How does an antibody grip a surface that is part grease and part charge? The site on this DUF2188 domain-containing protein from an Acidimicrobiaceae bacterium sets aromatic rings among acidic side chains, across strands, helices and loops. Covering a ring can pay, but burying a carboxylate without a partner is costly.

The target sequence is: MTNTAAEASADARPDEIFHVQATPGDGWWGITVDELDTVFAQTRRFEDVEAEARSAIAFWFDVDESRVGGIVVTAAEVAAS

The starting antibody Fv is: VH: QVQLVQSGAEVKKPGSSVKVSCKASGGTSSSSTISWVRQAPGQGLEWMGWISPTTGKPNYAQKFQGRVIITADESSNTAYMELNSLKSEDTAVYYCAKEEKKIKTKGKSTSINALAIWGQGTMVTVSS VL: DIVLTQTPLSLPVSLGDQASISCRSSQSMFEIILSKLLHWYLQKPGQSPKLLIYKASERFSGVPDRFSGSGSGTDFTLKISRVEAEDLGVYFCSQDVNYRLITFGAGTKLELK

Computed backbone of the complex, before any changes:
Amino acid sequence: MTNTAAEASADARPDEIFHVQATPGDGWWGITVDELDTVFAQTRRFEDVEAEARSAIAFWFDVDESRVGGIVVTAAEVAAS
Amino acid sequence: QVQLVQSGAEVKKPGSSVKVSCKASGGTSSSSTISWVRQAPGQGLEWMGWISPTTGKPNYAQKFQGRVIITADESSNTAYMELNSLKSEDTAVYYCAKEEKKIKTKGKSTSINALAIWGQGTMVTVSS
Amino acid sequence: DIVLTQTPLSLPVSLGDQASISCRSSQSMFEIILSKLLHWYLQKPGQSPKLLIYKASERFSGVPDRFSGSGSGTDFTLKISRVEAEDLGVYFCSQDVNYRLITFGAGTKLELK
Repeated sequence: MTNTAAEASADARPDEIFHVQATPGDGWWGITVDELDTVFAQTRRFEDVEAEARSAIAFWFDVDESRVGGIVVTAAEVAAS
Repeated sequence: QVQLVQSGAEVKKPGSSVKVSCKASGGTSSSSTISWVRQAPGQGLEWMGWISPTTGKPNYAQKFQGRVIITADESSNTAYMELNSLKSEDTAVYYCAKEEKKIKTKGKSTSINALAIWGQGTMVTVSS
Repeated sequence: DIVLTQTPLSLPVSLGDQASISCRSSQSMFEIILSKLLHWYLQKPGQSPKLLIYKASERFSGVPDRFSGSGSGTDFTLKISRVEAEDLGVYFCSQDVNYRLITFGAGTKLELK
């Protein structure tokens, strides 16, 4: 999907709200960020997902973690059975 | 089109230090991390660490923690890698490298999170 | 720590051959994440490494379509459909663990028989 000229400037900022998908599989929770399609992480425990996502987003933007905005985590279920 | 130009080759004695520079020039680029990678003669690539030029915060590979200092001068677009307490096994070509980022609109950003741009390398020889 | 195991370490070829180089990650990670973190580089004799393939299968700008990358799980492959003289050198795979630690394979030397 192409953007208009009015939307050609920066599209994501570190201080916005990020929507994070947490997908279980192979002993891990895989972490993707809806707004940043090149940001990925993983962790063993679901309770660590938000912290790992924040760290990954901060790394991508090249900023301190305190500059990263809110994170909304959605857990996905993998059909394991 | 970003280019990375490194300082010239150096010959050092054991126990001394070396500081290699890496200047980014050309093109328009966004902030991105700069990594340092070395390669001993006939050996593979070994990642040493990276720095955020914007925050000035480095991250080091465990093997080099305590011996390497990576810094950046944002005003001159130059990063530095200093390796202390040199030993003969530190003889290597030292590369700087950085990722290339592209940003698209519509609430999504895309980038190449791989080391797309490499300096020419700096040979550091440690011998008595 | 992640270990990337490349096979073979040396691959003798004739020009025009198909070549296949393997990279296996020691860490079991969710498949989609592994493909986003696996990259391939070529270092020609006397030169700096150059990025060939990123995110397992995406050709970097200017890379000929005779190069292709594929893989899933922990097993990844780089293929060259018809080897040319300019393709000779050492191929390295790399993986970026949680965006914080870059690991390289030991390399595969593509050389003439």

Every structure and binding effect here comes from computation, not experiment. Numbering runs sequentially along each chain, and each mutant is compared with the reference, the best design so far. The starting Fv, our first reference, has no reliably modelled position on the target.

## A charge in CDR-L1

What happens if we change VL isoleucine 32 to glutamate? The mutant is predicted to bind better and becomes the reference. Glu32 makes no lasting contact with the target, and there is no dependable earlier pose for comparison, so contacts cannot explain the gain.

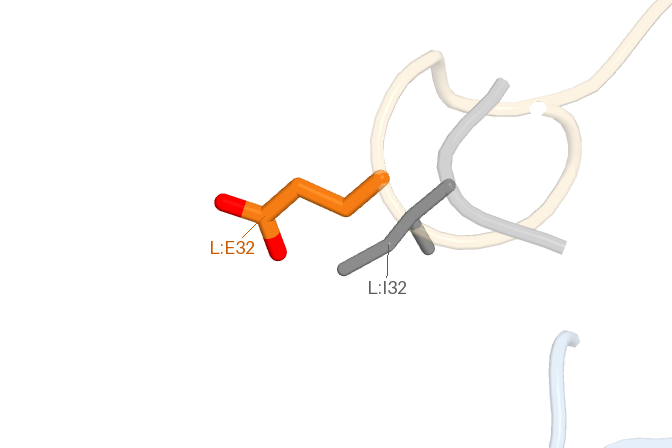
VL isoleucine 32 to glutamate, with no target residue near enough to draw; close-ups show old side chains in gray, new ones in orange and target residues in blue. Dashes in these pictures mark polar contacts in a single prediction; the description keeps to bonds found in a majority of the models.

## Moving charge and adding a ring

What about VH glutamate 99 to glutamine, VL isoleucine 33 to glutamate and VL leucine 37 to phenylalanine together? Predicted affinity is much higher, and all three are carried forward.

The pose shifts. In CDR-L1, Leu37 only grazed the target's Phe40, whereas Phe37 packs against both Thr38 and Phe40, plausibly because a broad ring covers more surface. VL position 33 moves from the target's Gly30 to Phe40. In CDR-H3, position 99 gives up packing on the target's Trp60 and just brushes Phe59. VL Met29, Phe30 and Arg100 gain contacts while several VH contacts go, so this mutant alone cannot assign the credit.

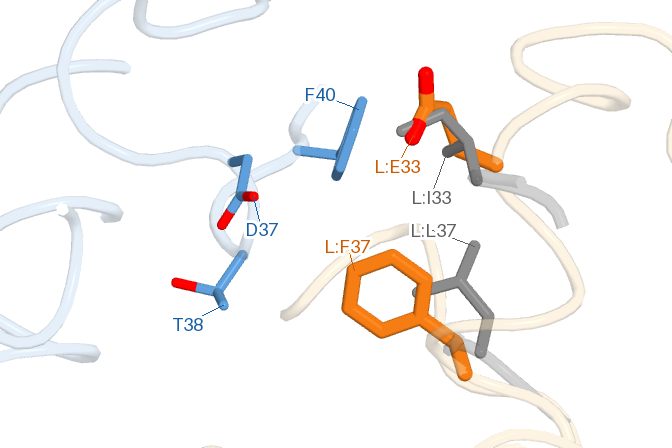
VL isoleucine 33 to glutamate and leucine 37 to phenylalanine near target Asp37, Thr38 and Phe40, with the old binder laid onto the new pose.

## Branched side chains in VH

How does the Fv take VH proline 53 to isoleucine, threonine 105 to isoleucine and alanine 114 to valine? It is predicted to bind better, and this mutant is the new reference. None of these CDR-H2 and CDR-H3 positions steadily touches the target, before or after. VH Ser32 gains a hydrogen bond to the target's Asp62, which may reflect an indirect effect on loop shape.

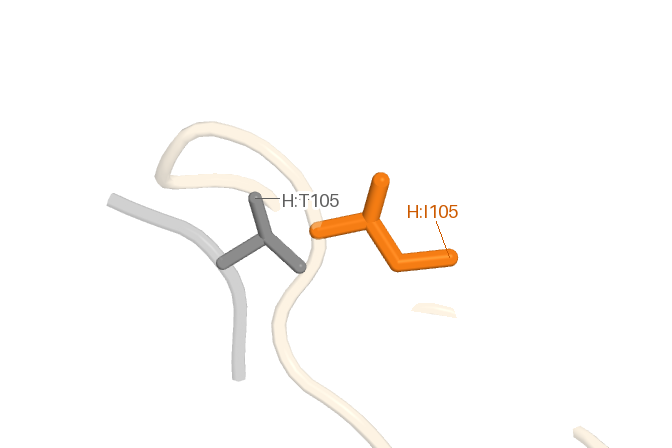
VH threonine 105 to isoleucine, with the old binder laid onto the new pose and no target residue close enough to draw.

## Arginines and a hydroxyl

Suppose we change VH serine 29 to arginine, VH serine 32 to arginine and VL phenylalanine 30 to tyrosine? Predicted affinity is lower, so the reference stands.

Arginine seems a natural partner for the target's Asp62, yet Arg32 hardly reaches it, where Ser32 in CDR-H1 made both backbone and side-chain hydrogen bonds. VL Tyr30 keeps the target's Phe40 and bonds to the Ala41 backbone, but loses Phe30's packing on Gly30 and Thr32. VH position 29 stays out of contact. Either loss could matter.

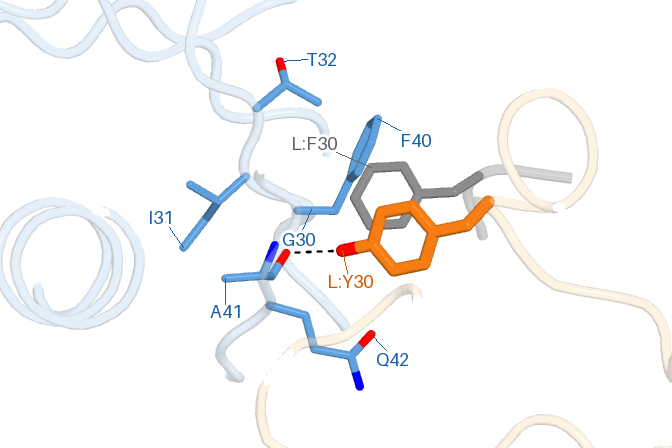
VL phenylalanine 30 to tyrosine beside target Gly30, Thr32, Phe40 and Ala41.

## Aromatics in two loops

What do VH serine 30 to phenylalanine and VL tyrosine 99 to methionine do? This pair is predicted to bind worse and is dropped.

VH position 30 has no steady contact either way. Tyr99 in CDR-L3, however, pairs its backbone with the target's Phe40, packs on Ala41, Ser55, Ala56 and Phe59, and hydrogen-bonds to Glu52 and the Ala56 backbone. Met99 packs on Val39, Phe59 and Trp60 without those bonds. Losing a ring and hydroxyl that link strand to helix is the likelier cause, though it is not tested alone.

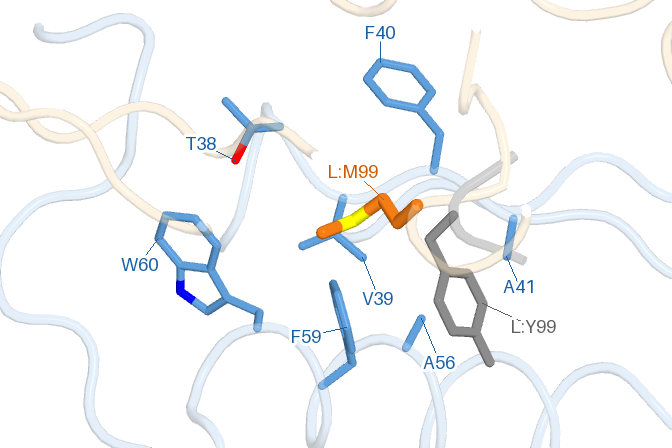
VL tyrosine 99 to methionine among target Val39, Phe40, Ala56, Phe59 and Trp60.

## Two smaller side chains

Where do VH serine 111 to alanine and VL phenylalanine 37 to leucine leave us? With much lower predicted affinity, and the same reference. Ala111 in CDR-H3 packs on the target's Trp60 as serine did. Leu37 keeps Phe40 but loses Thr38, while VL Val97 leaves Phe40 and VL Arg100 stops packing on Glu52. The contacts cast suspicion on the leucine.

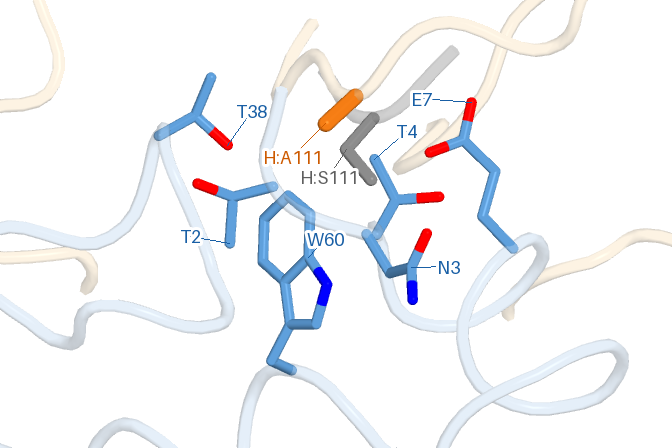
VH serine 111 to alanine near target Thr38 and Trp60.

## Proline in CDR-L1

What does VL phenylalanine 30 to proline do alone? The mutant is predicted to bind worse and is set aside. Phe30 spans the target's Gly30, Thr32 and Phe40, while proline reaches only Phe40. Its neighbours VL Met29 and Glu33 lose their contacts with Gly30 and Phe40, respectively. Glycine leaves a strand's face open, and a flat ring probably covers that space better than a compact residue that also constrains the loop.

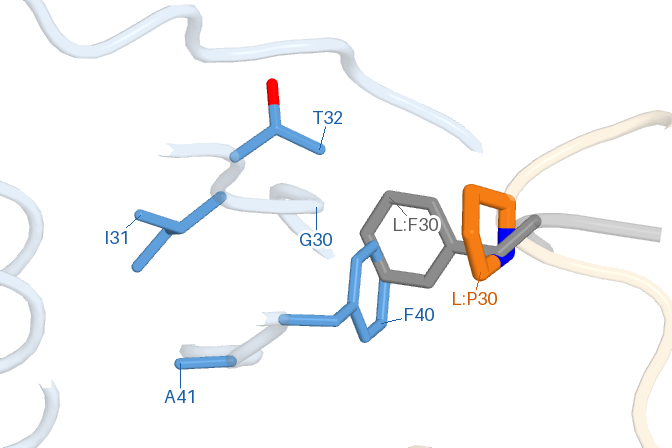
VL phenylalanine 30 to proline beside target Gly30, Thr32 and Phe40.

## An acid at VL 37

And VL phenylalanine 37 to glutamate? Predicted affinity is far lower, and we keep the phenylalanine. The ring lay against the target's Thr38 and Phe40, but with glutamate the complex has no reliable pose. A carboxylate is presumably a poor substitute on this largely nonpolar patch.

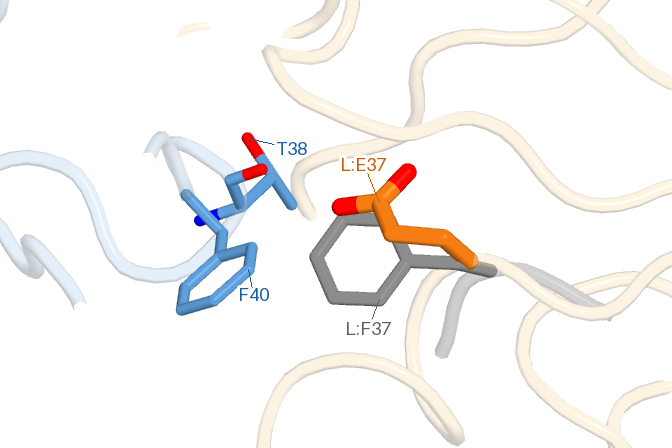
VL phenylalanine 37 to glutamate, with target Thr38 and Phe40.

## Both third loops

How do VH lysine 101 to arginine, VH serine 109 to tyrosine and VL asparagine 98 to glycine fare? They are predicted to bind much worse, and none is kept.

Arg101 retains lysine's hydrogen bond to the target's Phe59 backbone and its packing on Phe59 and Trp60, and adds a salt bridge to Asp62. VH position 109 stays clear of the target. VL Gly98 loses asparagine's packing on Gln42 and only skims Phe40 and Ala41. The pose shifts, parting VL Phe37 from Thr38 and VL Met29 from Gly30. A new salt bridge does not guarantee a better interface overall.

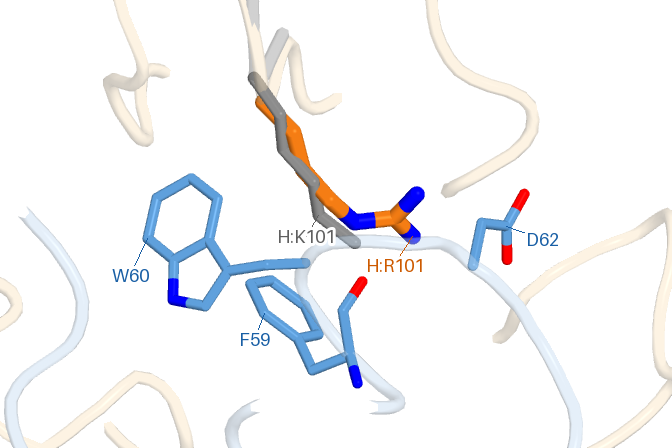
VH lysine 101 to arginine near target Phe59, Trp60 and Asp62.

## An arginine in each chain

What if VH lysine 101 to arginine comes with VL phenylalanine 37 to arginine? Predicted affinity is far lower, leaving the reference unchanged. Arg101 again bridges to the target's Asp62, but no longer packs on Trp60. Arg37 holds neither Thr38 nor Phe40, and the pose moves. The lost ring is a plausible cause, although Arg101 is never tried alone.

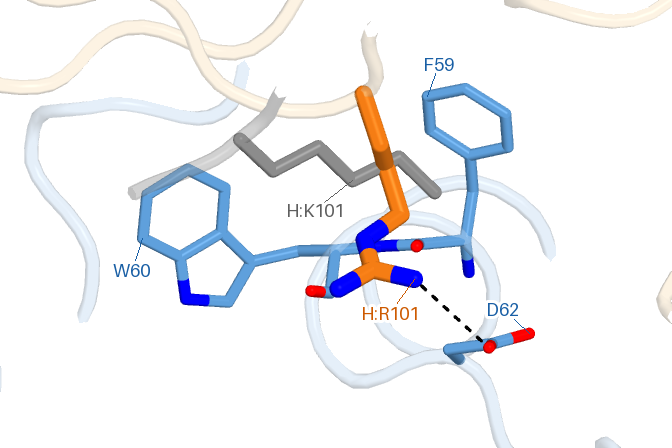
VH lysine 101 to arginine, with target Phe59, Trp60 and Asp62.

## Trimming both chains

Now what of VH serine 111 to alanine, VH isoleucine 112 to threonine and VL phenylalanine 37 to leucine? The mutant is predicted to bind far worse and is discarded. Ala111 preserves the packing on the target's Trp60. Thr112 grazes Trp60, as isoleucine did, and also Thr38. Leu37 again holds Phe40 without Thr38, and VL Arg100 again loses its packing on Glu52. Adding the threonine does not rescue the earlier pair.

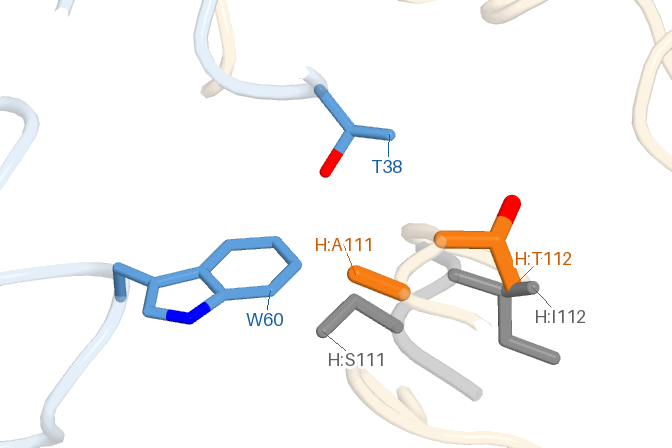
VH serine 111 to alanine and isoleucine 112 to threonine near target Thr38 and Trp60.

## A swap within CDR-H3

What follows from VH threonine 110 to isoleucine with VH isoleucine 112 to threonine? Predicted affinity is higher, and both join the reference. Position 110 has no steady contact in either form, and position 112 still only brushes the target's Trp60. The contacts offer no explanation, and neither mutation can claim the gain alone.

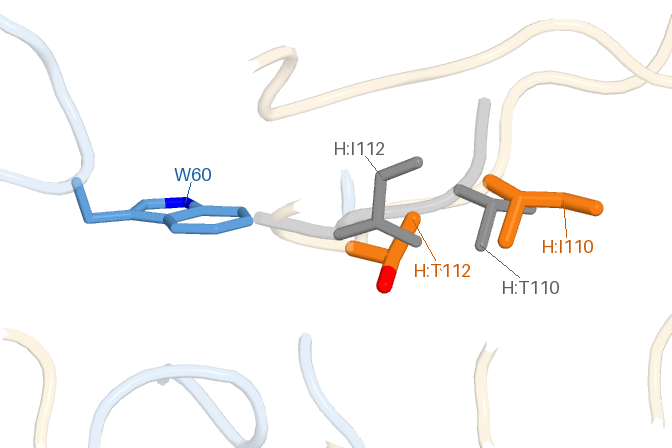
VH threonine 110 to isoleucine and isoleucine 112 to threonine, with target Trp60.

## Leucine and alanine in VL

What do we get from VL phenylalanine 30 to leucine and VL arginine 100 to alanine? A mutant predicted to bind worse, which we leave behind. Leu30 touches the target's Thr23 and Phe40 but abandons Gly30 and Thr32, as tyrosine and proline did. Ala100 loses arginine's packing and salt bridge with Glu52, and VL Tyr99 loses its hydrogen bond to that same acid. Both mutations may contribute.

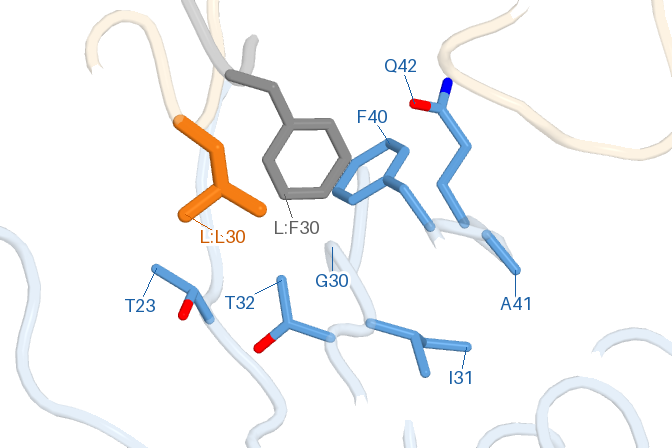
VL phenylalanine 30 to leucine near target Thr23, Gly30, Thr32 and Phe40.

## VH 111 alone

What does VH serine 111 to alanine do by itself? Predicted affinity is essentially unchanged, and the reference keeps its serine. Both residues pack on the target's Trp60, so the hydroxyl appears dispensable.

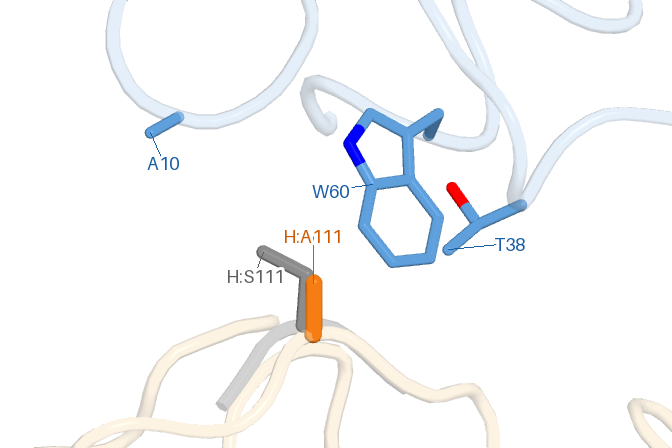
VH serine 111 to alanine near target Ala10, Thr38 and Trp60.

## VL 37 alone

And VL phenylalanine 37 to leucine by itself? It is predicted to bind much worse, so phenylalanine stays. Leu37 has no steady hold on the target's Thr38 or Phe40, and the pose shifts, costing VL Ser28 its hydrogen bond to Asp26 and VH Lys101 its packing on Trp60. This points to leucine as the main liability in both earlier mutants with Ala111. Being hydrophobic seems insufficient here without the ring's size and shape.

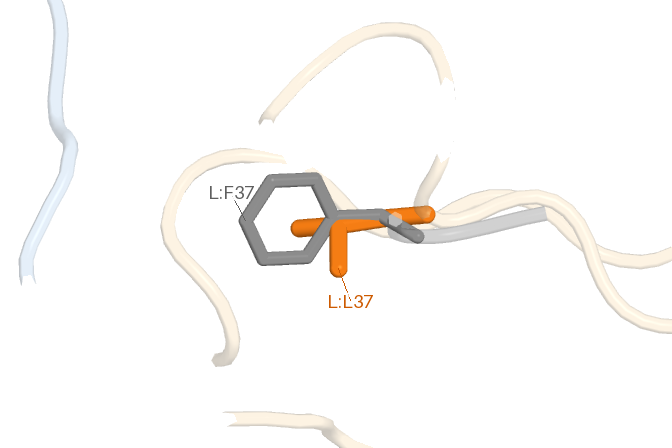
VL phenylalanine 37 to leucine, with the old binder laid onto the new pose and no target residue close enough to draw.

## What the target wants

The best design is the mutant from the CDR-H3 swap: VH: QVQLVQSGAEVKKPGSSVKVSCKASGGTSSSSTISWVRQAPGQGLEWMGWISITTGKPNYAQKFQGRVIITADESSNTAYMELNSLKSEDTAVYYCAKQEKKIKIKGKSISTNVLAIWGQGTMVTVSS VL: DIVLTQTPLSLPVSLGDQASISCRSSQSMFEEELSKFLHWYLQKPGQSPKLLIYKASERFSGVPDRFSGSGSGTDFTLKISRVEAEDLGVYFCSQDVNYRLITFGAGTKLELK

It carries VH Ile53, Gln99, Ile105, Ile110, Thr112 and Val114, with VL Glu32, Glu33 and Phe37. Its interface is confidently modelled, and it is predicted to bind far better than the start.

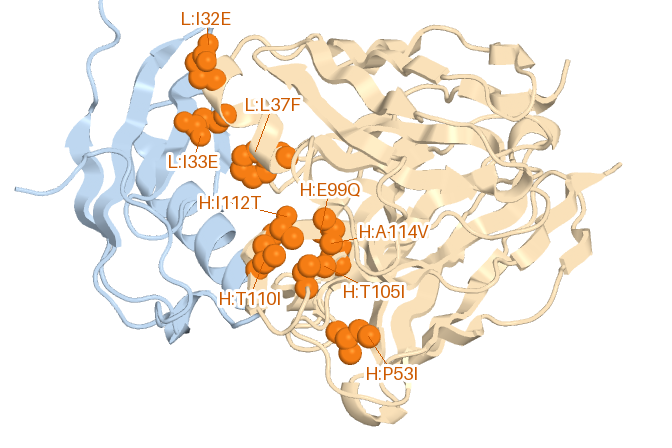
The final complex, with the target in pale blue, the binder in pale orange and side chains that differ from the start as orange spheres.

The predictions favor aromatic cover around the target's Phe40. The clearest case is VL Phe37, which also covers Thr38, followed by VL Phe30 across Gly30 and Thr32. With less certainty, since they are changed only in combination, they favor VL Tyr99 between strand and helix, VL Arg100 paired with Glu52, and VL Asn98 against Gln42.

In VH, the favored design meets the target's Asp62 with small hydroxyl side chains at Ser32, Ser52 and Thr54. Trp50, Lys101 and Asn113 pack on Phe59, while Lys101 and a small residue at 111, serine or alanine, rest on Trp60.

The predictions argue against leucine or a charge at VL 37, against giving up the phenylalanine at VL 30, and against counting on an arginine near Asp62 to repay packing lost elsewhere.